Mutating an antibody Fv against a PH domain-containing protein

Our target is a PH domain-containing protein from Pseudomonadota: MAQVTELSKIRVPLGGQQIELQQIDHAEDGMSLLRIRIREGRRFTIFDIDPDTAQQWAQAMQHWADSQRRA

Our starting Fv, numbered sequentially along each chain, is: VH: QVQLVQSGAEVKKPGSSVKVSCKASGGNISYLLISWVRQAPGQGLEWMGGILPALSILNYAQKFQGRVTITADESTSTAYMELSSLRSEDTAVYYCARARVSRNGNIWVLDPLMDIWGQGTTVTVSS VL: QSALTQPASVSASPGQSITISCTGTSSNIGAWDDVSWYQQHPGKAPKLLIFDVSKRPSGVSHRFSGSKSGNTASLTISGLQAEDEADYYCASLDTSERFVFGTGTKVTVL

Folding the sequences together gives this model.
Amino acid sequence: MAQVTELSKIRVPLGGQQIELQQIDHAEDGMSLLRIRIREGRRFTIFDIDPDTAQQWAQAMQHWADSQRRA
Amino acid sequence: QVQLVQSGAEVKKPGSSVKVSCKASGGNISYLLISWVRQAPGQGLEWMGGILPALSILNYAQKFQGRVTITADESTSTAYMELSSLRSEDTAVYYCARARVSRNGNIWVLDPLMDIWGQGTTVTVSS
Amino acid sequence: QSALTQPASVSASPGQSITISCTGTSSNIGAWDDVSWYQQHPGKAPKLLIFDVSKRPSGVSHRFSGSKSGNTASLTISGLQAEDEADYYCASLDTSERFVFGTGTKVTVL
Repeated sequence: MAQVTELSKIRVPLGGQQIELQQIDHAEDGMSLLRIRIREGRRFTIFDIDPDTAQQWAQAMQHWADSQRRA
Repeated sequence: QVQLVQSGAEVKKPGSSVKVSCKASGGNISYLLISWVRQAPGQGLEWMGGILPALSILNYAQKFQGRVTITADESTSTAYMELSSLRSEDTAVYYCARARVSRNGNIWVLDPLMDIWGQGTTVTVSS
Repeated sequence: QSALTQPASVSASPGQSITISCTGTSSNIGAWDDVSWYQQHPGKAPKLLIFDVSKRPSGVSHRFSGSKSGNTASLTISGLQAEDEADYYCASLDTSERFVFGTGTKVTVL
């Protein structure tokens, strides 16, 4: 079993979805993965991404959020 | 078609432990979400916890935290539930059940509904 | 973890309809539309009857229907038949990702 570390959990007010981030450590790989968990009622959607993909996605999200706050 | 076959009935003394097995056929235990549910005589169903090995998911009900250990042996396609410090109140039928899991590449969808059940294992705790 | 509250028993004659209530809290029944119902005949393992409040798995009779309002879910059995005599349990996955069952209802067909 891999080591799982909780990182963050946020709620989407509009739909009530829960978005959770976890760190996954597999002993044989050495590289940590970022697990994304999305809960919609009883359903969980789960996938893991590498650090470079996480960085790229985070930058896109930040850019979009900044564009919405500027008047 | 997944089938779950459980180990046979057990008689235990208070203070001891019991380990119930649940062998999955028609599927790989690594990719099954297996829950454990017990039912005391004349009582209702009580969820104890669950495991999904491939995603390293392991959850316990708060009531059993510290007394229950749920594991899986992927080489034998078998899940286990061990309950320690047994009391007479632990006399029950213990079920394993599979929840639906689907997978498309690296994306997993979990629907924790127990749609396939084992036959049950009777555990009797008596002095 | 608190069990969801159900009536201990309900009885009716063949052909009648019955409704079983299942009351929880805002952290389980009231949080999402994810209530499920299980049927258990004596000496048998439970069987999934209803999921997502009102949906039936393939092979479950249309005589079984479900609904929810606020923190209370309901299972209705119409056209009651002898084989419906069983125990019925509601369930929900709570906001802490723990599965919680109801206290159970024994249905007796008179």

Every structure and outcome here is a computed prediction, with nothing measured at the bench.

1. The VL Leu93Glu change seems to hurt predicted binding relative to the starting design, our template until something beats it. In CDR-L3, the leucine rests against target Arg39 and Phe44, and its backbone hydrogen-bonds to Arg39. Glutamate trades all this for a salt bridge to Arg39, and VH contacts shift too. The charge pair apparently cannot repay those losses.

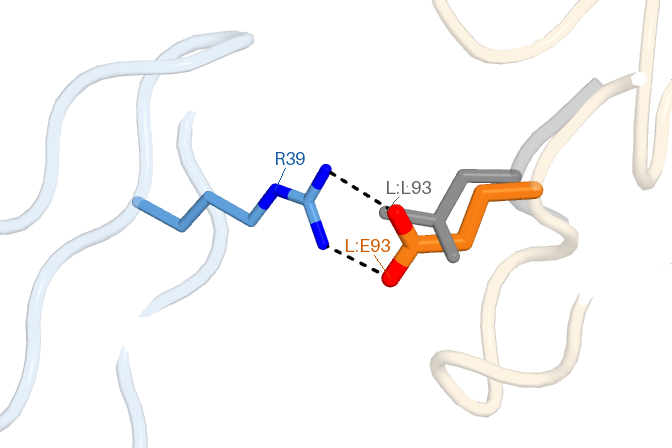
VL Leu93Glu beside target Arg39, with the old binder laid onto the new pose, the old side chain gray, the new one orange and the target blue. Throughout, dashed lines are the polar contacts of just the one model drawn; the discussion ignores those that don't recur across predictions.

2. VH Leu55Phe/Asp111His with VL Leu93Phe/Asp94Glu yields a binder predicted to grip far less firmly than the template. No reliable pose emerges. Histidine removes the acid that pairs with target Arg42 and Arg43, and the phenylalanines may crowd sites that fit leucine, but we cannot single out a mutation.

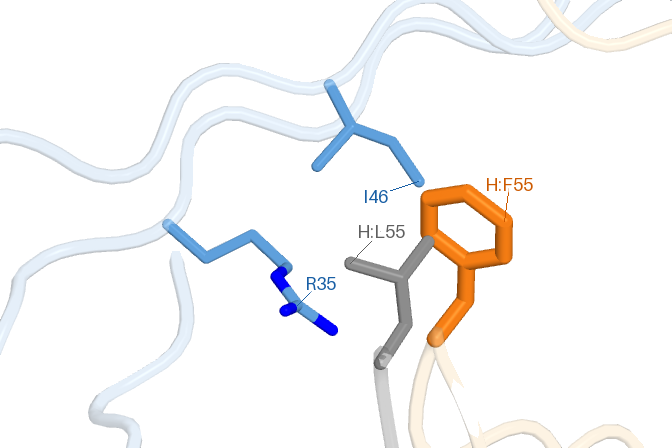
VH Leu55Phe with target Arg35 and Ile46.

3. If the binder undergoes VH Leu55Asp, its complex is expected to form far less readily than the template's. This CDR-H2 leucine lies against target Arg35 and Ile46; with aspartate, the binder cannot be placed with confidence. An acid beside an arginine sounds attractive, but nonpolar packing probably matters more here.

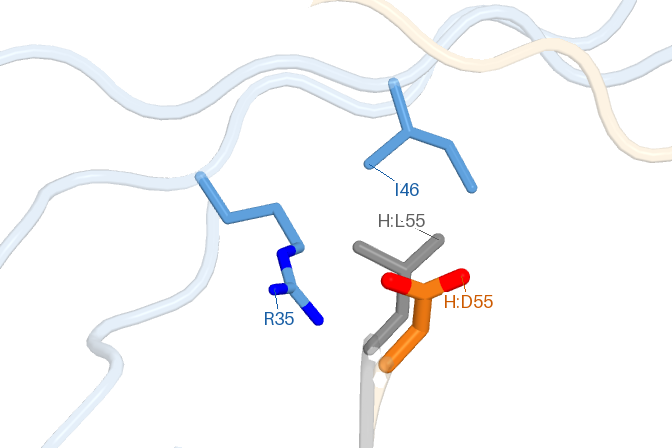
VH Leu55Asp with target Arg35 and Ile46.

4. Compared with the template, the binder carrying VL Asp34Val shows a loss of predicted affinity. In CDR-L1, valine keeps the aspartate's contact with target Arg42 and adds Gly41. However, VL Leu93 loses its backbone hydrogen bond to target Arg39, and both it and VH Pro112 come off target Phe44. The cost may lie with these neighbors.

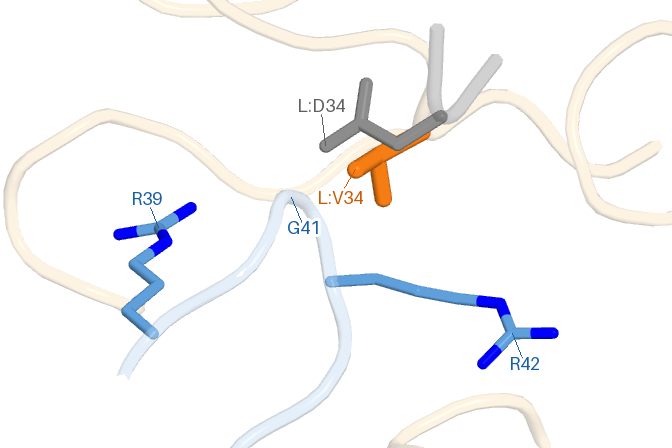
VL Asp34Val among target Arg39, Gly41 and Arg42.

5. Looking at VH Leu55Thr/Trp108Ile with VL Trp32Gly/Leu93Trp, the computed verdict against the template is strongly unfavorable. We have no trustworthy pose to inspect. Glycine deletes the ring covering target Arg39 and Gly41, while the other mutations alter residues touching target Arg35, Phe44 and Ile46. Any of them could contribute.

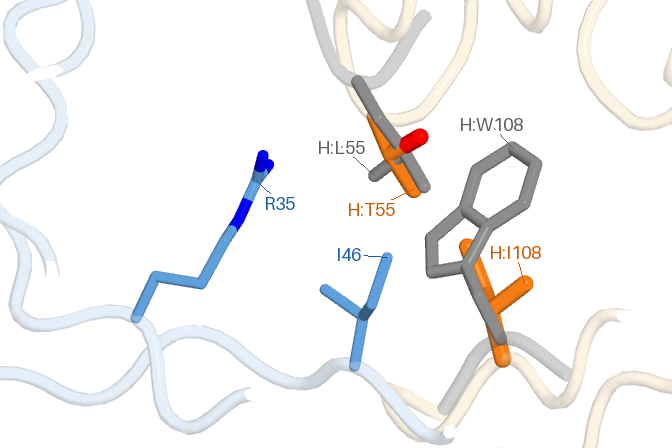
VH Leu55Thr/Trp108Ile with target Arg35 and Ile46.

6. The VL Asp34Thr variant is a weaker predicted binder than the template. Threonine still touches target Arg42, but VH Asp111 stops packing there, and VL Leu93 lets go of target Arg39. Valine and threonine are both uncharged and branched near the backbone, so either feature might explain why both disturb their surroundings.

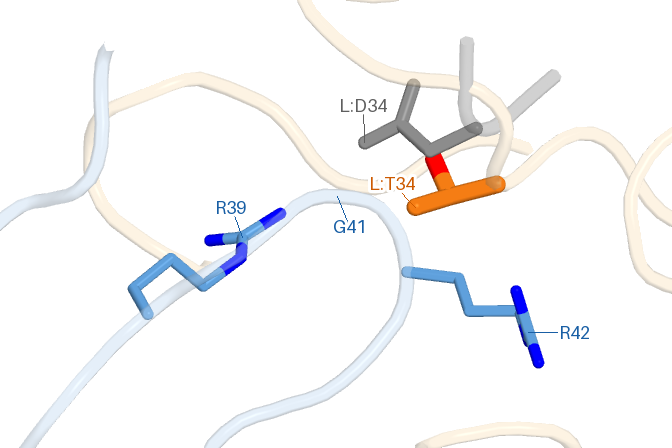
VL Asp34Thr among target Arg39, Gly41 and Arg42.

7. The combined VH Pro53Val/Leu55Val and VL Leu93Met/Thr95Ala change seems to hurt modelled binding relative to the template. VH Val53 settles against target Met1, and VH Val55 packs against Phe44 and Ile46. VL Met93 makes no lasting contact, although the VL Ala95 backbone bonds to target Arg39. Notice that CDR-H3 slips along the target's strand: the backbone partners of target Ile46 and Phe44 switch from VH Trp108 and Leu110 to VH Asn106 and Trp108. That slip may be costly, but its cause is not isolated.

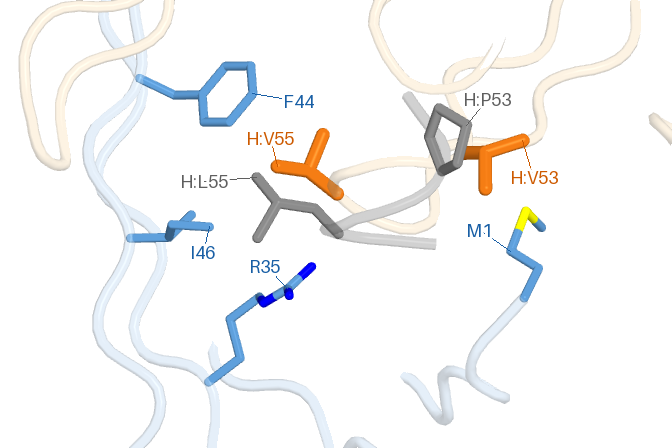
VH Pro53Val/Leu55Val with target Met1, Arg35, Phe44 and Ile46.

8. VH Trp108Gln yields a binder expected to hold the target far less firmly than the template does. The tryptophan pairs with target Ile46 backbone to backbone, as glutamine could in principle, yet no dependable pose remains. The contacts do not explain this; perhaps the ring supports the shape of CDR-H3.

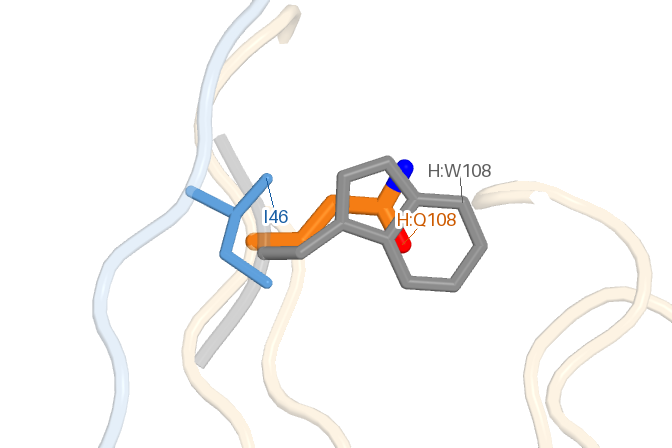
VH Trp108Gln beside target Ile46.

9. If we make VH Ser56Ile/Asp111Thr and VL Trp32Glu/Thr95Asp, the complex is predicted to form less readily than the template's. VH Ile56 touches target Ala2 and His26 but lacks serine's hydrogen bond to the Ala2 backbone. VH Thr111 gives up the salt bridges to target Arg42 and Arg43. VL Glu32 bonds to the target's Gly41 backbone but leaves Arg39, as does VL Leu93, and VL Asp95 merely grazes target Lys9. We cannot apportion the loss.

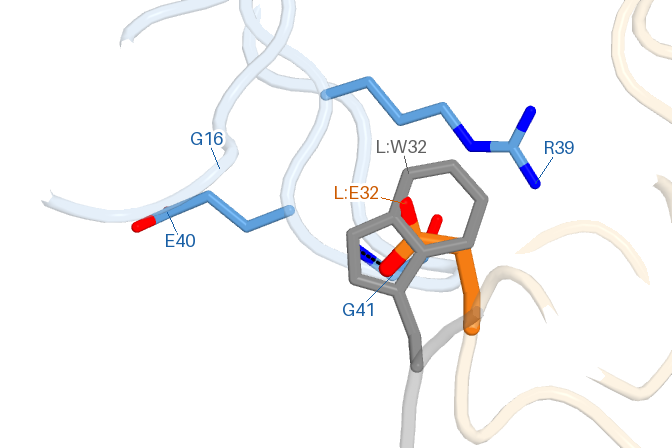
VL Trp32Glu with target Gly16, Arg39, Glu40 and Gly41.

10. Against the template, the binder carrying VH Ile107Gly shows a drop in computed affinity. Isoleucine only brushes target Thr45, Ile46 and Phe47, and glycine still brushes the last two. Glycine may loosen CDR-H3, and VH Arg100 now sits near the like-charged target Arg42. A new hydrogen bond from VH Asn106 to the target's Asp48 backbone apparently does not compensate.

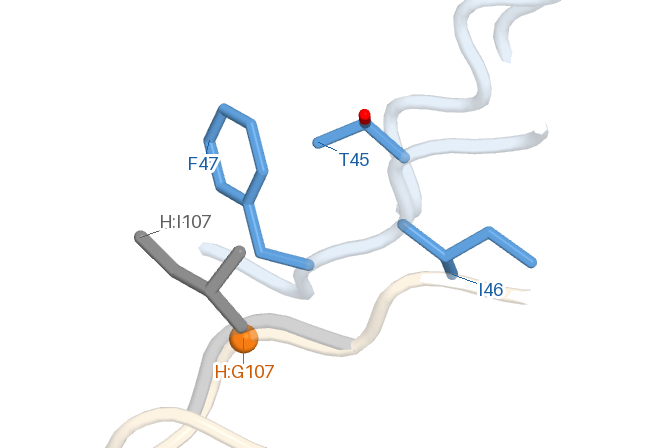
VH Ile107Gly along target Thr45, Ile46 and Phe47.

11. Looking at VH Leu55Asp/Ile57Leu/Leu58Ile/Leu113Pro, the predicted verdict against the template is unfavorable. VH Asp55 and Leu57 scarcely reach the target, VH Ile58 meets target Met1, and VH Pro113 loses leucine's contact with target Arg42. CDR-H3 slips as in step 7. The penalty is smaller than for VH Leu55Asp alone, so a mutation's effect can depend on its company.

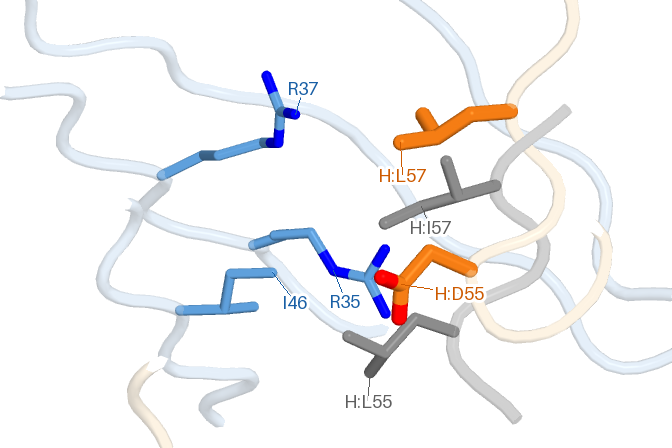
VH Leu55Asp/Ile57Leu with target Arg35, Arg37 and Ile46.

12. The VL Phe99Trp variant is a stronger predicted binder than the template, and replaces it. Neither ring at this CDR-L3 position touches the target consistently, but VL Leu93 gains packing against target Arg42. The effect is presumably indirect, perhaps through the larger ring bracing nearby loops.

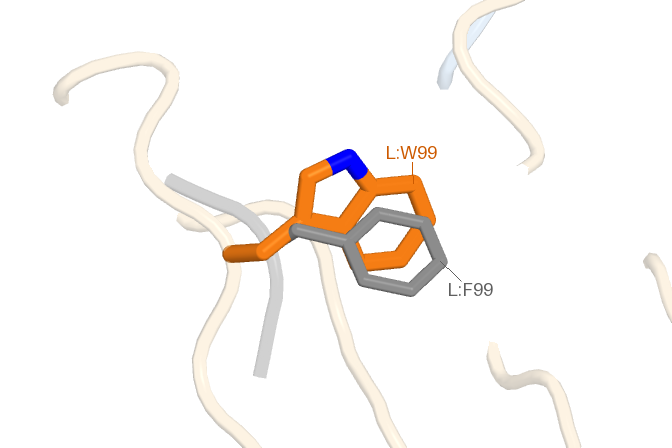
VL Phe99Trp, with no target residue near enough to draw.

13. The VH Leu55Arg change seems to hurt predicted binding relative to the new template. Arginine keeps leucine's backbone hydrogen bond to target Arg35 and its packing against Arg35 and Ile46. But it brings positive charges together, and VH Leu110 loses touch with target Ile46. Both charges have now fared worse here, suggesting a preference for a nonpolar side chain.

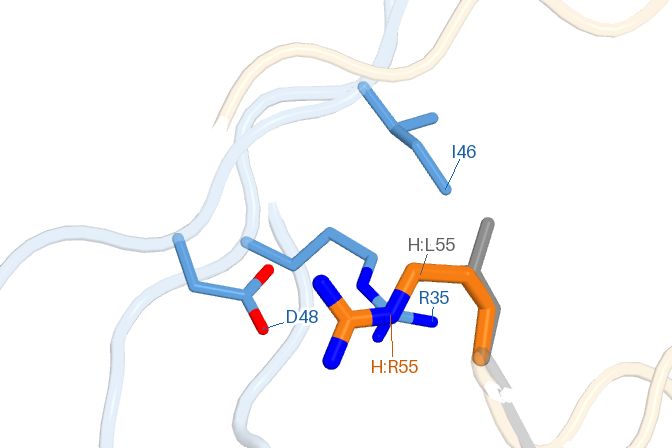
VH Leu55Arg with target Arg35, Ile46 and Asp48.

14. VH Pro112Tyr yields a binder predicted to grip more firmly than the template, and we carry it forward. Tyrosine keeps proline's packing against target Arg42 and Phe44 and adds a backbone-to-backbone hydrogen bond with Arg42. Proline has no amide hydrogen to donate, so replacing it plausibly extends the strand pairing of CDR-H3. VL Ala31 and Trp32 also engage target Arg11, although VH Leu113 leaves target Arg42 and VL Asp34 loses a salt bridge to target Arg39.

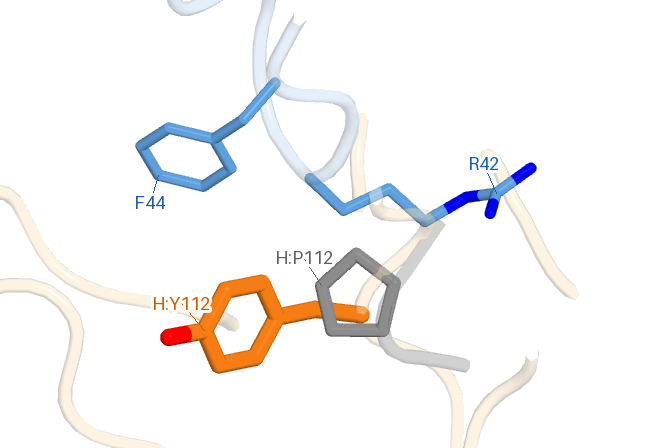
VH Pro112Tyr with target Arg42 and Phe44.

15. If the binder undergoes VL Trp32Tyr, its complex is expected to form about as readily as the template's. Both rings lie against target Arg11, Arg39 and Gly41. A hydrogen bond to the target's Gly16 backbone gives way to one with Gln18, and VL Asp34 regains its salt bridge. Either aromatic seems to serve, and the template keeps tryptophan.

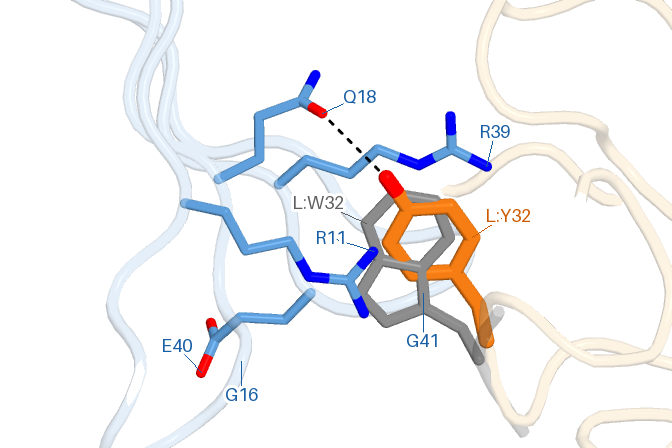
VL Trp32Tyr among target Arg11, Gly16, Gln18, Arg39, Glu40 and Gly41.

16. Compared with the template, the binder carrying VH Tyr31Glu/Leu32Gln/Ala99Gly/Val109Trp shows a gain in predicted affinity, and becomes the template. Of these positions, only VH 109 steadily touches the target, moving from Arg43 as valine to Thr45 as tryptophan. VH Leu110 and Leu113 recover their packing against target Ile46 and Arg42, respectively, and VL Asp34 bonds to the Arg42 backbone, while some packing is lost elsewhere. The credit belongs to the set, since the other mutations could act indirectly.

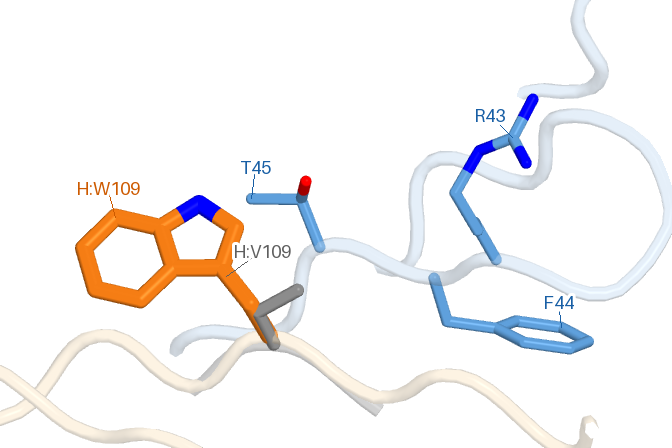
VH Val109Trp with target Arg43, Phe44 and Thr45.

The best design combines VH Tyr31Glu/Leu32Gln/Ala99Gly/Val109Trp/Pro112Tyr with VL Phe99Trp. It is predicted to bind far better than the start, with a confidently modelled interface.

Its sequence is: VH: QVQLVQSGAEVKKPGSSVKVSCKASGGNISEQLISWVRQAPGQGLEWMGGILPALSILNYAQKFQGRVTITADESTSTAYMELSSLRSEDTAVYYCARGRVSRNGNIWWLDYLMDIWGQGTTVTVSS VL: QSALTQPASVSASPGQSITISCTGTSSNIGAWDDVSWYQQHPGKAPKLLIFDVSKRPSGVSHRFSGSKSGNTASLTISGLQAEDEADYYCASLDTSERWVFGTGTKVTVL

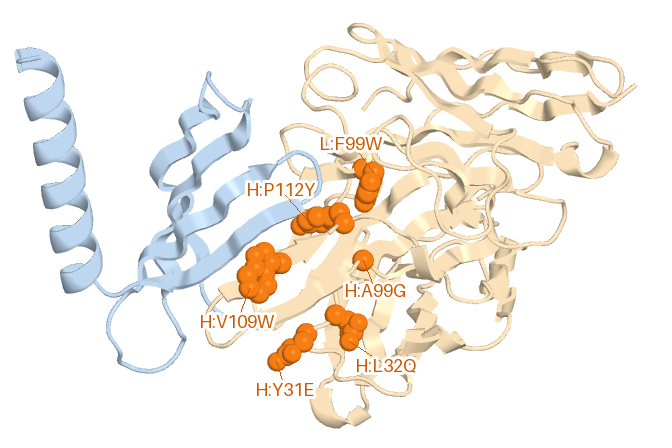
The whole final complex, with the target pale blue, the binder pale orange and side chains that differ from the start as orange spheres.

So what does this target want? The predictions favor a CDR-H3 that pairs with its strand, the backbones of VH 108, 110 and 112 meeting target Ile46, Phe44 and Arg42. They favor tryptophan at VH 108, isoleucine over glycine at VH 107, and tyrosine over proline at VH 112. Beside this pairing, VH Leu110 supplies nonpolar packing.

Around the strand, they favor leucine at VH 55 and VL 93, an aromatic ring at VL 32, aspartate at VL 34, and tryptophan in a supporting role at VL 99. The best design also keeps VH Ser56 bonded to target Ala2, and acids facing arginines: VH Asp111 and VL Asp52 at target Arg42, and VL Glu97 at target Arg37. None of those is tested alone.

Finally, the predictions argue against putting a charge at VH 55 or an acid at VL 93, and against valine or threonine at VL 34. Even on this arginine-rich surface, they favor keeping a well-packed leucine over trading it for an acid.